# Reviewing a minibinder against the plasmid stabilization protein

The target is the plasmid stabilization protein from Alphaproteobacteria, possibly a single domain of it.

Target sequence: MKTVEIKQRAMDDLREISDYIARDDPSQAESYIAELLKRIAWVGDNPLLYRVRLRWKYDLRIAHHGRYQIVYRADDVSVVILRVAHSSRDLNALLEEIE

Starting binder sequence: MSKKFAEKVIKEFKDAIEEAKKNRKKISRREVFLTILILALALGLPEGFAEKLLSGNKKKPFTFEELEALADIFEEEAKKQ

A model of the two together, with the target as the first chain:
Amino acid sequence: MKTVEIKQRAMDDLREISDYIARDDPSQAESYIAELLKRIAWVGDNPLLYRVRLRWKYDLRIAHHGRYQIVYRADDVSVVILRVAHSSRDLNALLEEIE
Amino acid sequence: MSKKFAEKVIKEFKDAIEEAKKNRKKISRREVFLTILILALALGLPEGFAEKLLSGNKKKPFTFEELEALADIFEEEAKKQ
Repeated sequence: MKTVEIKQRAMDDLREISDYIARDDPSQAESYIAELLKRIAWVGDNPLLYRVRLRWKYDLRIAHHGRYQIVYRADDVSVVILRVAHSSRDLNALLEEIE
Repeated sequence: MSKKFAEKVIKEFKDAIEEAKKNRKKISRREVFLTILILALALGLPEGFAEKLLSGNKKKPFTFEELEALADIFEEEAKKQ
């Protein structure tokens, strides 16, 4: 079982998603964030189920939850969540901000 | 590794509580909810742990006493790692 770390940029992504949804429905914002974090926990338990999507600085993997994608990397001891973004977002632009 | 990340998040949460007290501001329920879920995940706590802590009165903001108690709970959980 691998531990899960969420990088600061991904934590900020989650806050932005929560704030965006809450403009219309604060209750939905809470439930959707809980769903995203449950998906992140599932990724922590099954980190290699998603194939490597982009060989940039790391072997990056992408898990999906609804309209959102969870960009992460995994090593022997941990899963690191790098970004959480709407699937319409340009993946390359998101990755430039990870540095 | 996860312990170190969790300790960082706990410290940031405690700092946010103190800043909110100083500025006489509330910490939104959504921010608390996000923080507690992240901590439960980072510490590998059982499914439902965070939700049980947060299942109380959803209508009212957390008091500073409640927020401090939440921070203490996760600090104790981190020590068990």

The structures and binding effects below are all computed, not measured; they are plausible, but they remain predictions.

## Position 30 on helix 2

The first candidate carries R30H, a mutation on the binder's helix 2. It is predicted to be beneficial, so H30 enters the working design. R30 had hydrogen-bonded to the target's S18, formed a salt bridge with D19 and lain against A22. H30 keeps all three neighbors, touching S18 and A22 and hydrogen-bonding to D19. Histidine is smaller than arginine and still polar, which may suit this spot, but the contacts alone don't explain the gain: a salt bridge has been given up for a hydrogen bond.

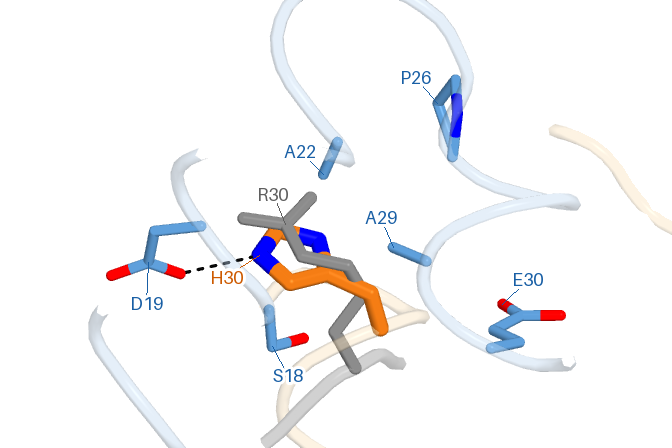
R30H beside target residues S18, D19, A22, P26, A29 and E30, with the old side chain in gray, the new one in orange and the target's residues in blue. These views use one predicted model apiece and draw its polar contacts as dashes; the discussion ignores those that don't recur across predictions.

The next candidate tries H30N at the same position. The mutation is predicted to be strongly deleterious, and H30 stays. The model can no longer place residue 30 reliably, so the contacts with S18, D19 and A22 can't be counted on. Asparagine is polar too, but it is smaller than histidine and lacks the aromatic ring, which is probably part of the problem.

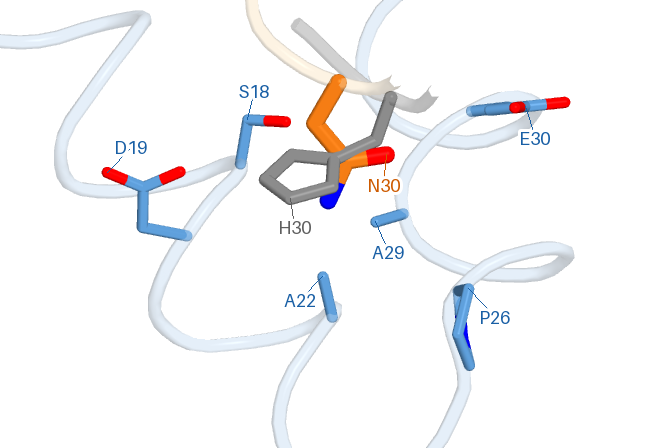
H30N, drawn with target residues S18, D19, A22, P26, A29 and E30.

## Helix 1, a distant loop and the N-terminus

K8F on helix 1 and E47K in a loop are tested together. The pair is predicted to be very harmful, and neither mutation is kept. In the working design, the binder's K8 hydrogen-bonds to the target's Q8, while E47 sits near the target's K38 with only slight contact. Neither replacement is placed with confidence. Phenylalanine cannot replace lysine's polar contact, and K47 would bring a positive charge towards another one. Either could plausibly hurt, but the pair doesn't show which does.

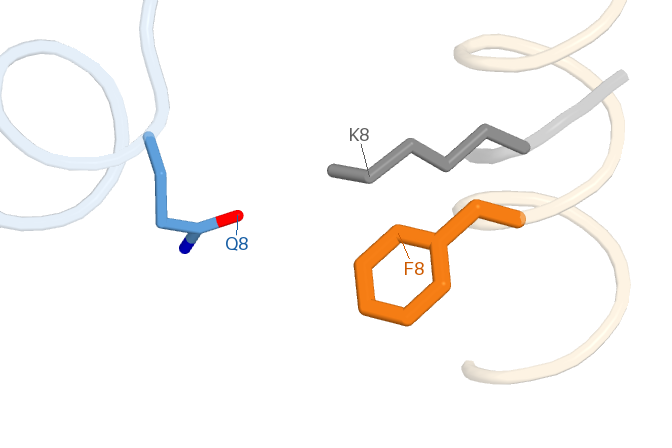
K8F, drawn with target residue Q8.

S2N, in the loop ahead of helix 1, is predicted to be helpful and is carried forward. S2 had rested against the target's T3. N2 makes only light contact with T3, V4 and E5, while the binder's F5 now also reaches E5. Asparagine is a larger polar residue than serine, but these modest contacts don't really account for the improvement.

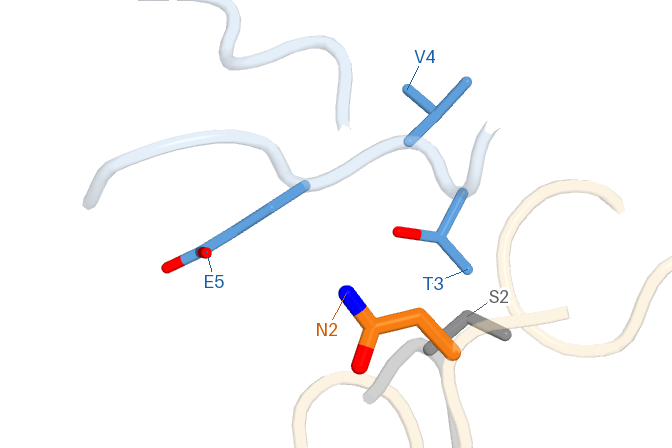
S2N, drawn with target residues T3, V4 and E5.

## Along helix 2

L41V, towards the end of helix 2, is predicted to be harmful, so L41 is retained. L41 lies against the target's A41. V41 touches V4, L37 and A41, and N2 gains contact with V4, including a hydrogen bond to its backbone. On paper that is more contact, not less. Valine is smaller than leucine and may fill this greasy area less well, but the listed contacts don't show such a loss.

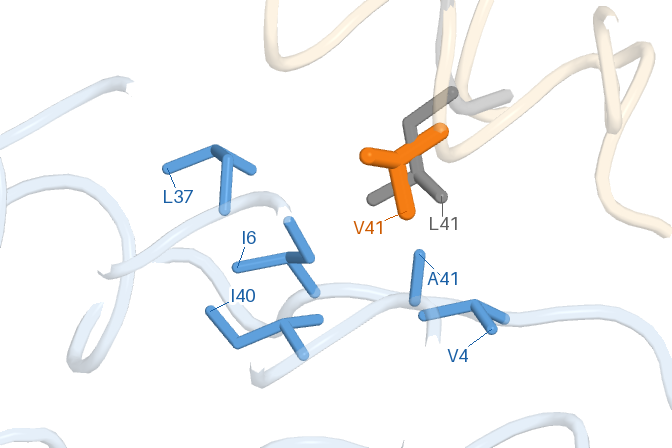
L41V, drawn with target residues V4, L37, I40, A41 and I6.

At the other end of the helix, R29G is predicted to be severely deleterious, and the working design keeps R29. That arginine lies against the target's E30 and forms a salt bridge with it. Glycine has no side chain to offer a negatively charged partner, which probably explains much of the damage. The model is also unsure where residue 29 now sits.

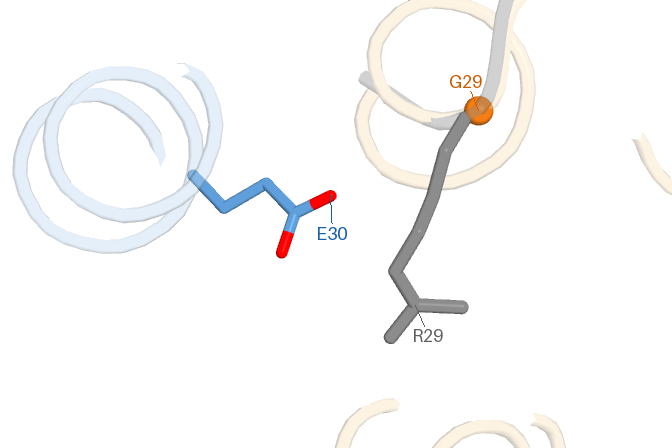
R29G, drawn with target residue E30.

V9L on helix 1 and H30Y on helix 2 arrive together, and the combination is predicted to be highly harmful. Both are dropped. V9 had only grazed the target's M11, whereas H30 was in contact with S18 and A22 and hydrogen-bonded to D19. Neither new side chain has a dependable position. Tyrosine is bulkier than histidine and may fit poorly, but the test can't separate its effect from that of L9.

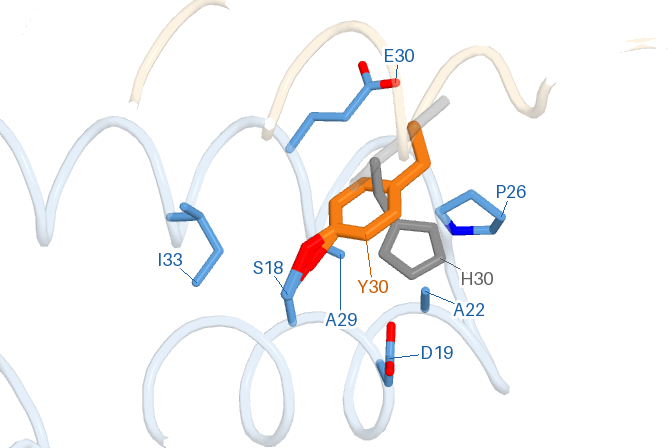
H30Y, drawn with target residues S18, D19, A22, P26, A29, E30 and I33.

## The first residue, then helix 2 again

M1H, at the very start of the binder, is predicted to be neutral. With nothing gained, the working design keeps M1. Both residues only brush the target's T3. N2 does pick up a hydrogen bond to the backbone of V4, but without a predicted benefit. Such slight contact probably leaves this side chain little influence.

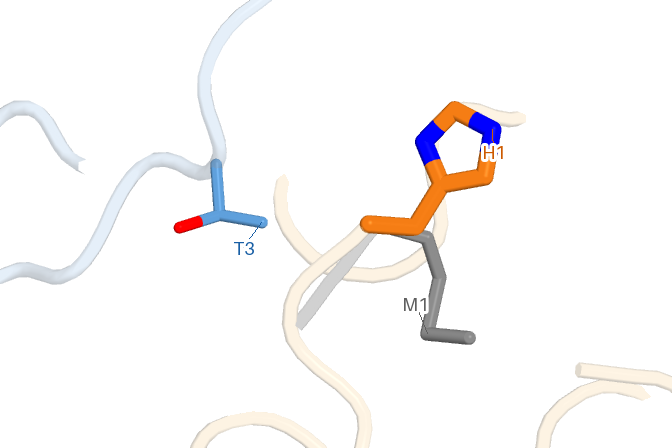
M1H, drawn with target residue T3.

H30Q returns to helix 2 and is predicted to be deleterious, though less so than H30N. H30 stays. Q30 still touches A22 but loses S18 and the hydrogen bond to D19. Nearby, L34 gives up its contact with I33, while N2 gains a hydrogen bond to the backbone of V4. Losing the polar link to D19 is a likely reason for the decline, since glutamine is polar but doesn't restore it.

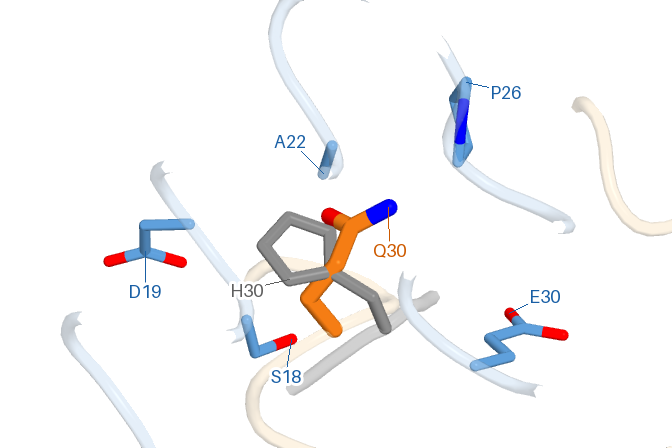
H30Q, drawn with target residues S18, D19, A22, P26 and E30.

R29K keeps a positive charge opposite the target's E30, yet it is predicted to be very harmful. R29 remains in place. Where arginine held both close contact and a salt bridge, lysine finds no lasting contact with the target. Positive charge alone therefore seems insufficient here; arginine's larger, differently shaped charged group may matter as well.

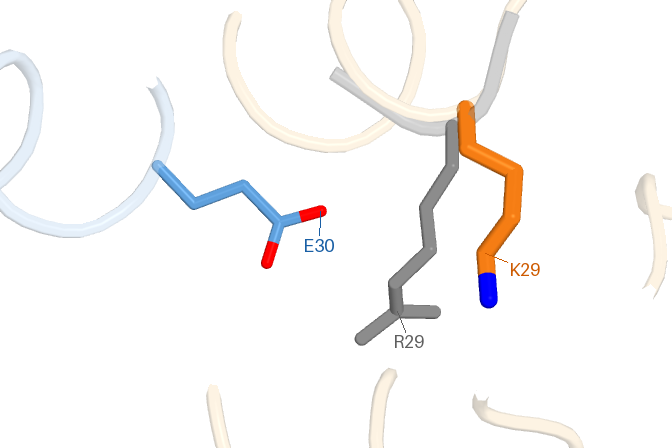
R29K, drawn with target residue E30.

L41D puts a negative charge at the position where valine was tried earlier. It is predicted to be strongly deleterious, and L41 is kept. Leucine's contact with A41 gives way to a side chain the model can't settle. The likely reason is simple: a charged group is poorly suited to a mostly hydrophobic neighborhood.

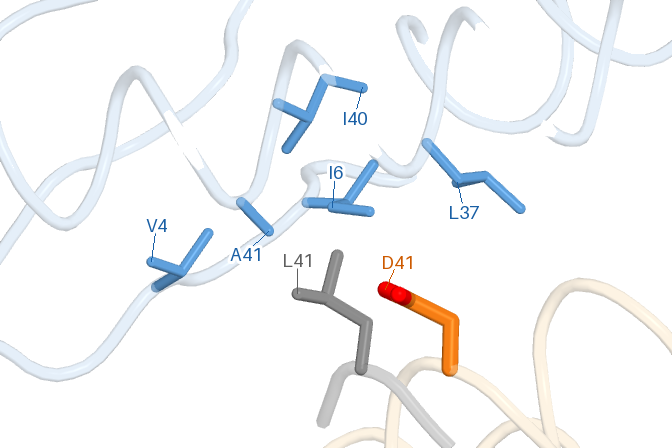
L41D, drawn with target residues V4, I6, L37, I40 and A41.

## Hydrophobic positions on both helices

F5S, on helix 1, is predicted to be neutral, and the working design retains F5. This is surprising on the contacts: phenylalanine lies against the target's E5, I6 and M11, while serine only skims E5. So much contact disappears at so little predicted cost that the contacts don't explain the result.

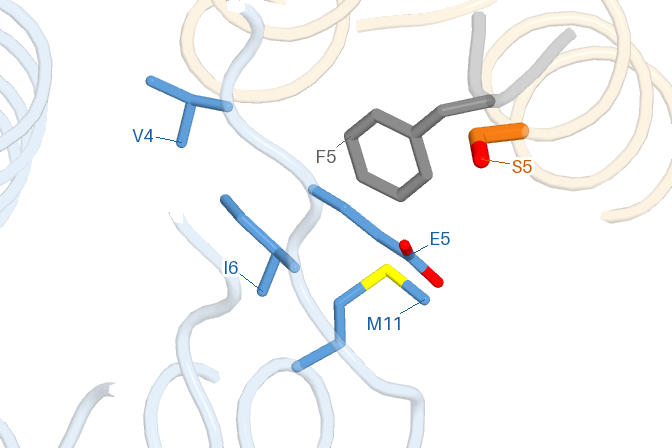
F5S, drawn with target residues V4, E5, I6 and M11.

L37M, on helix 2, is also predicted to be harmless, but it brings no gain and is not adopted. The binder's L37 touches I33, A34 and the target's own L37. M37 keeps the last two and loses I33, while the binder's F33 adds contact with A34. Both side chains are flexible and hydrophobic, so a similar result is chemically reasonable.

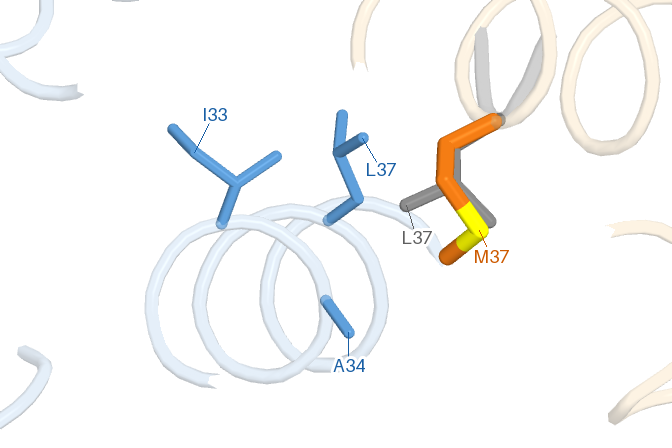
L37M, drawn with target residues I33, A34 and L37.

## Small residues at positions 1 and 37

M1G is predicted to be beneficial, and G1 joins the working design. Its contacts offer no explanation: methionine and glycine alike do no more than brush the target's T3. Glycine removes the side chain altogether, so a bulky group is evidently not required here in the model.

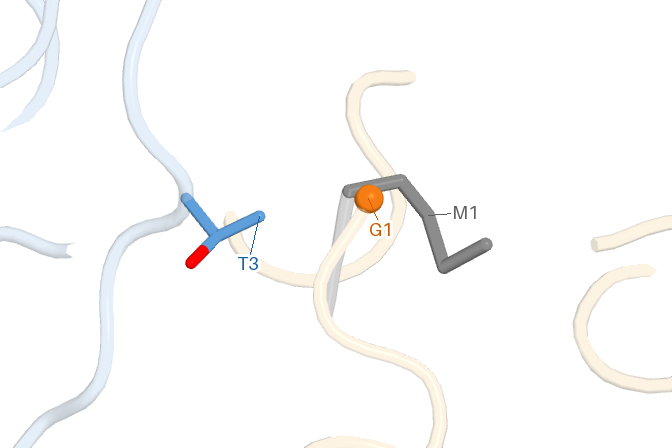
M1G, drawn with target residue T3.

L37A is predicted to be helpful too, and A37 is carried forward. The binder's L37 had touched I33, A34 and L37 on the target; alanine keeps only a faint contact with L37. Meanwhile, F5 reaches M11 and F33 reaches I33. The smaller side chain may leave room for neighbors to settle, which would be compatible with methionine, another large residue, bringing no gain.

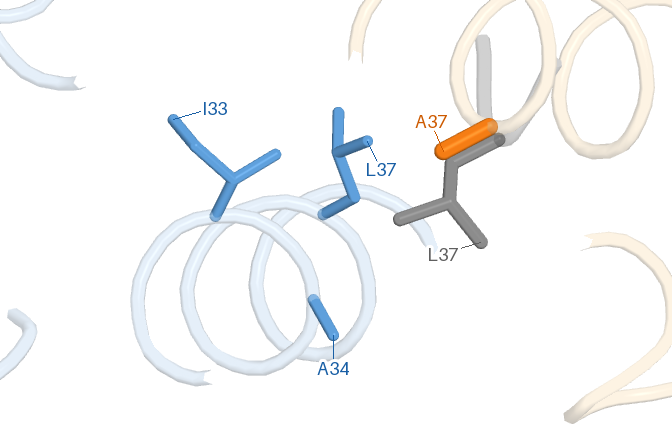
L37A, drawn with target residues I33, A34 and L37.

## Positions 2 and 5 revisited

N2H is predicted to be harmful, so N2 stays. Asparagine touches the target's T3 and hydrogen-bonds through its side chain to the backbone of V4. Histidine keeps the contact with T3 but loses that hydrogen bond, a plausible reason for the setback.

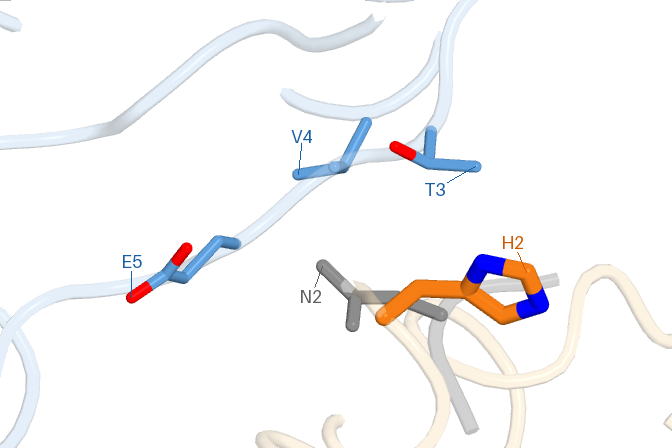
N2H, drawn with target residues T3, V4 and E5.

F5V is likewise predicted to be deleterious, and F5 is retained. Valine still touches E5 but no longer reaches I6 or M11, although K8 gains contact with M11. Lost hydrophobic contact looks like an obvious cause, yet F5S lost even more and came out neutral in an earlier working design. The contacts don't resolve that difference.

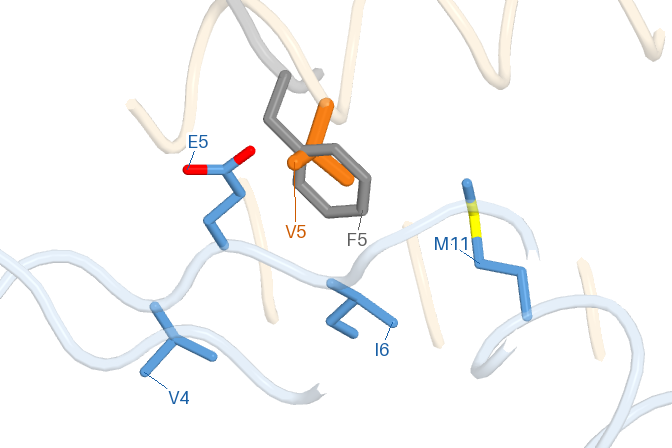
F5V, drawn with target residues V4, E5, I6 and M11.

## Helix 1 and the loop after helix 2

E12Q on helix 1 and G44R in the loop after helix 2 are tried together. The pair is predicted to be beneficial, and both enter the working design. E12 had only light contact with the target's Q8 and M11; Q12 hydrogen-bonds to Q8, while K8 loses its own hydrogen bond there. G44 had no steady contact, whereas R44 lies against the target's M1. Two new contacts may help, but the credit can't be divided between them.

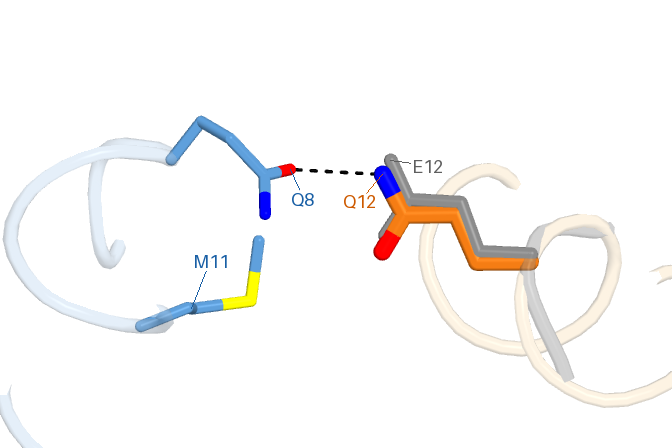
E12Q, drawn with target residues Q8 and M11.

This working design is the overall best, and it is predicted to be far better than the starting binder. It combines M1G, S2N, E12Q, R30H, L37A and G44R.

Best binder sequence: GNKKFAEKVIKQFKDAIEEAKKNRKKISRHEVFLTIAILALALRLPEGFAEKLLSGNKKKPFTFEELEALADIFEEEAKKQ

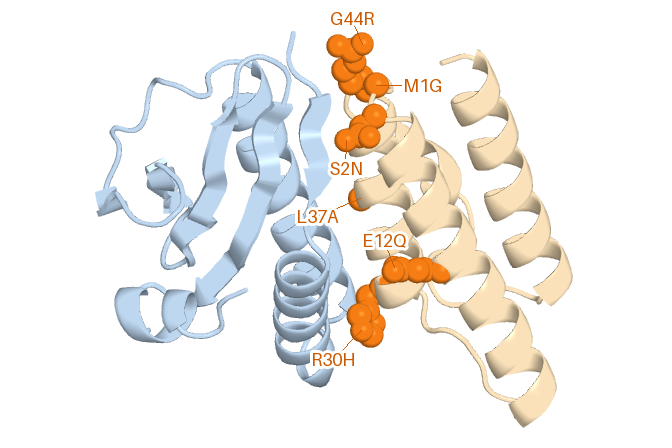
The whole complex, with the target in pale blue, the binder in pale orange and the side chains that differ from the start shown as orange spheres.

## What this target wants from a binder

The predictions most clearly favor arginine at binder position 29, facing the target's E30. Neither glycine nor lysine is tolerated, so the advice is to keep arginine itself, not just a positive charge.

Position 30 favors histidine, next to S18, D19 and A22. Arginine is workable but ranks lower, glutamine is worse, and asparagine is much worse. Tyrosine is doubtful, having been tested only alongside V9L.

Position 41 wants leucine against the hydrophobic patch around A41. Valine is a step down, and a negative charge should be avoided. At position 37, by contrast, small alanine is preferred to leucine or methionine.

At the binder's start, glycine is favored at position 1 and asparagine at position 2, where a hydrogen bond to the backbone of V4 may help. Phenylalanine at position 5 is a sensible default, but the conflicting serine and valine results leave its importance uncertain.

Q12 and R44 are favored as a pair, with their separate contributions unknown. K8 and E47 are best left alone together, since only their joint replacement was tested. In the best design, E47 forms a salt bridge with the target's K38, which makes a positive charge there look unwise. E31 sits near the target's D19, a pairing of like charges that remains an untested weak point.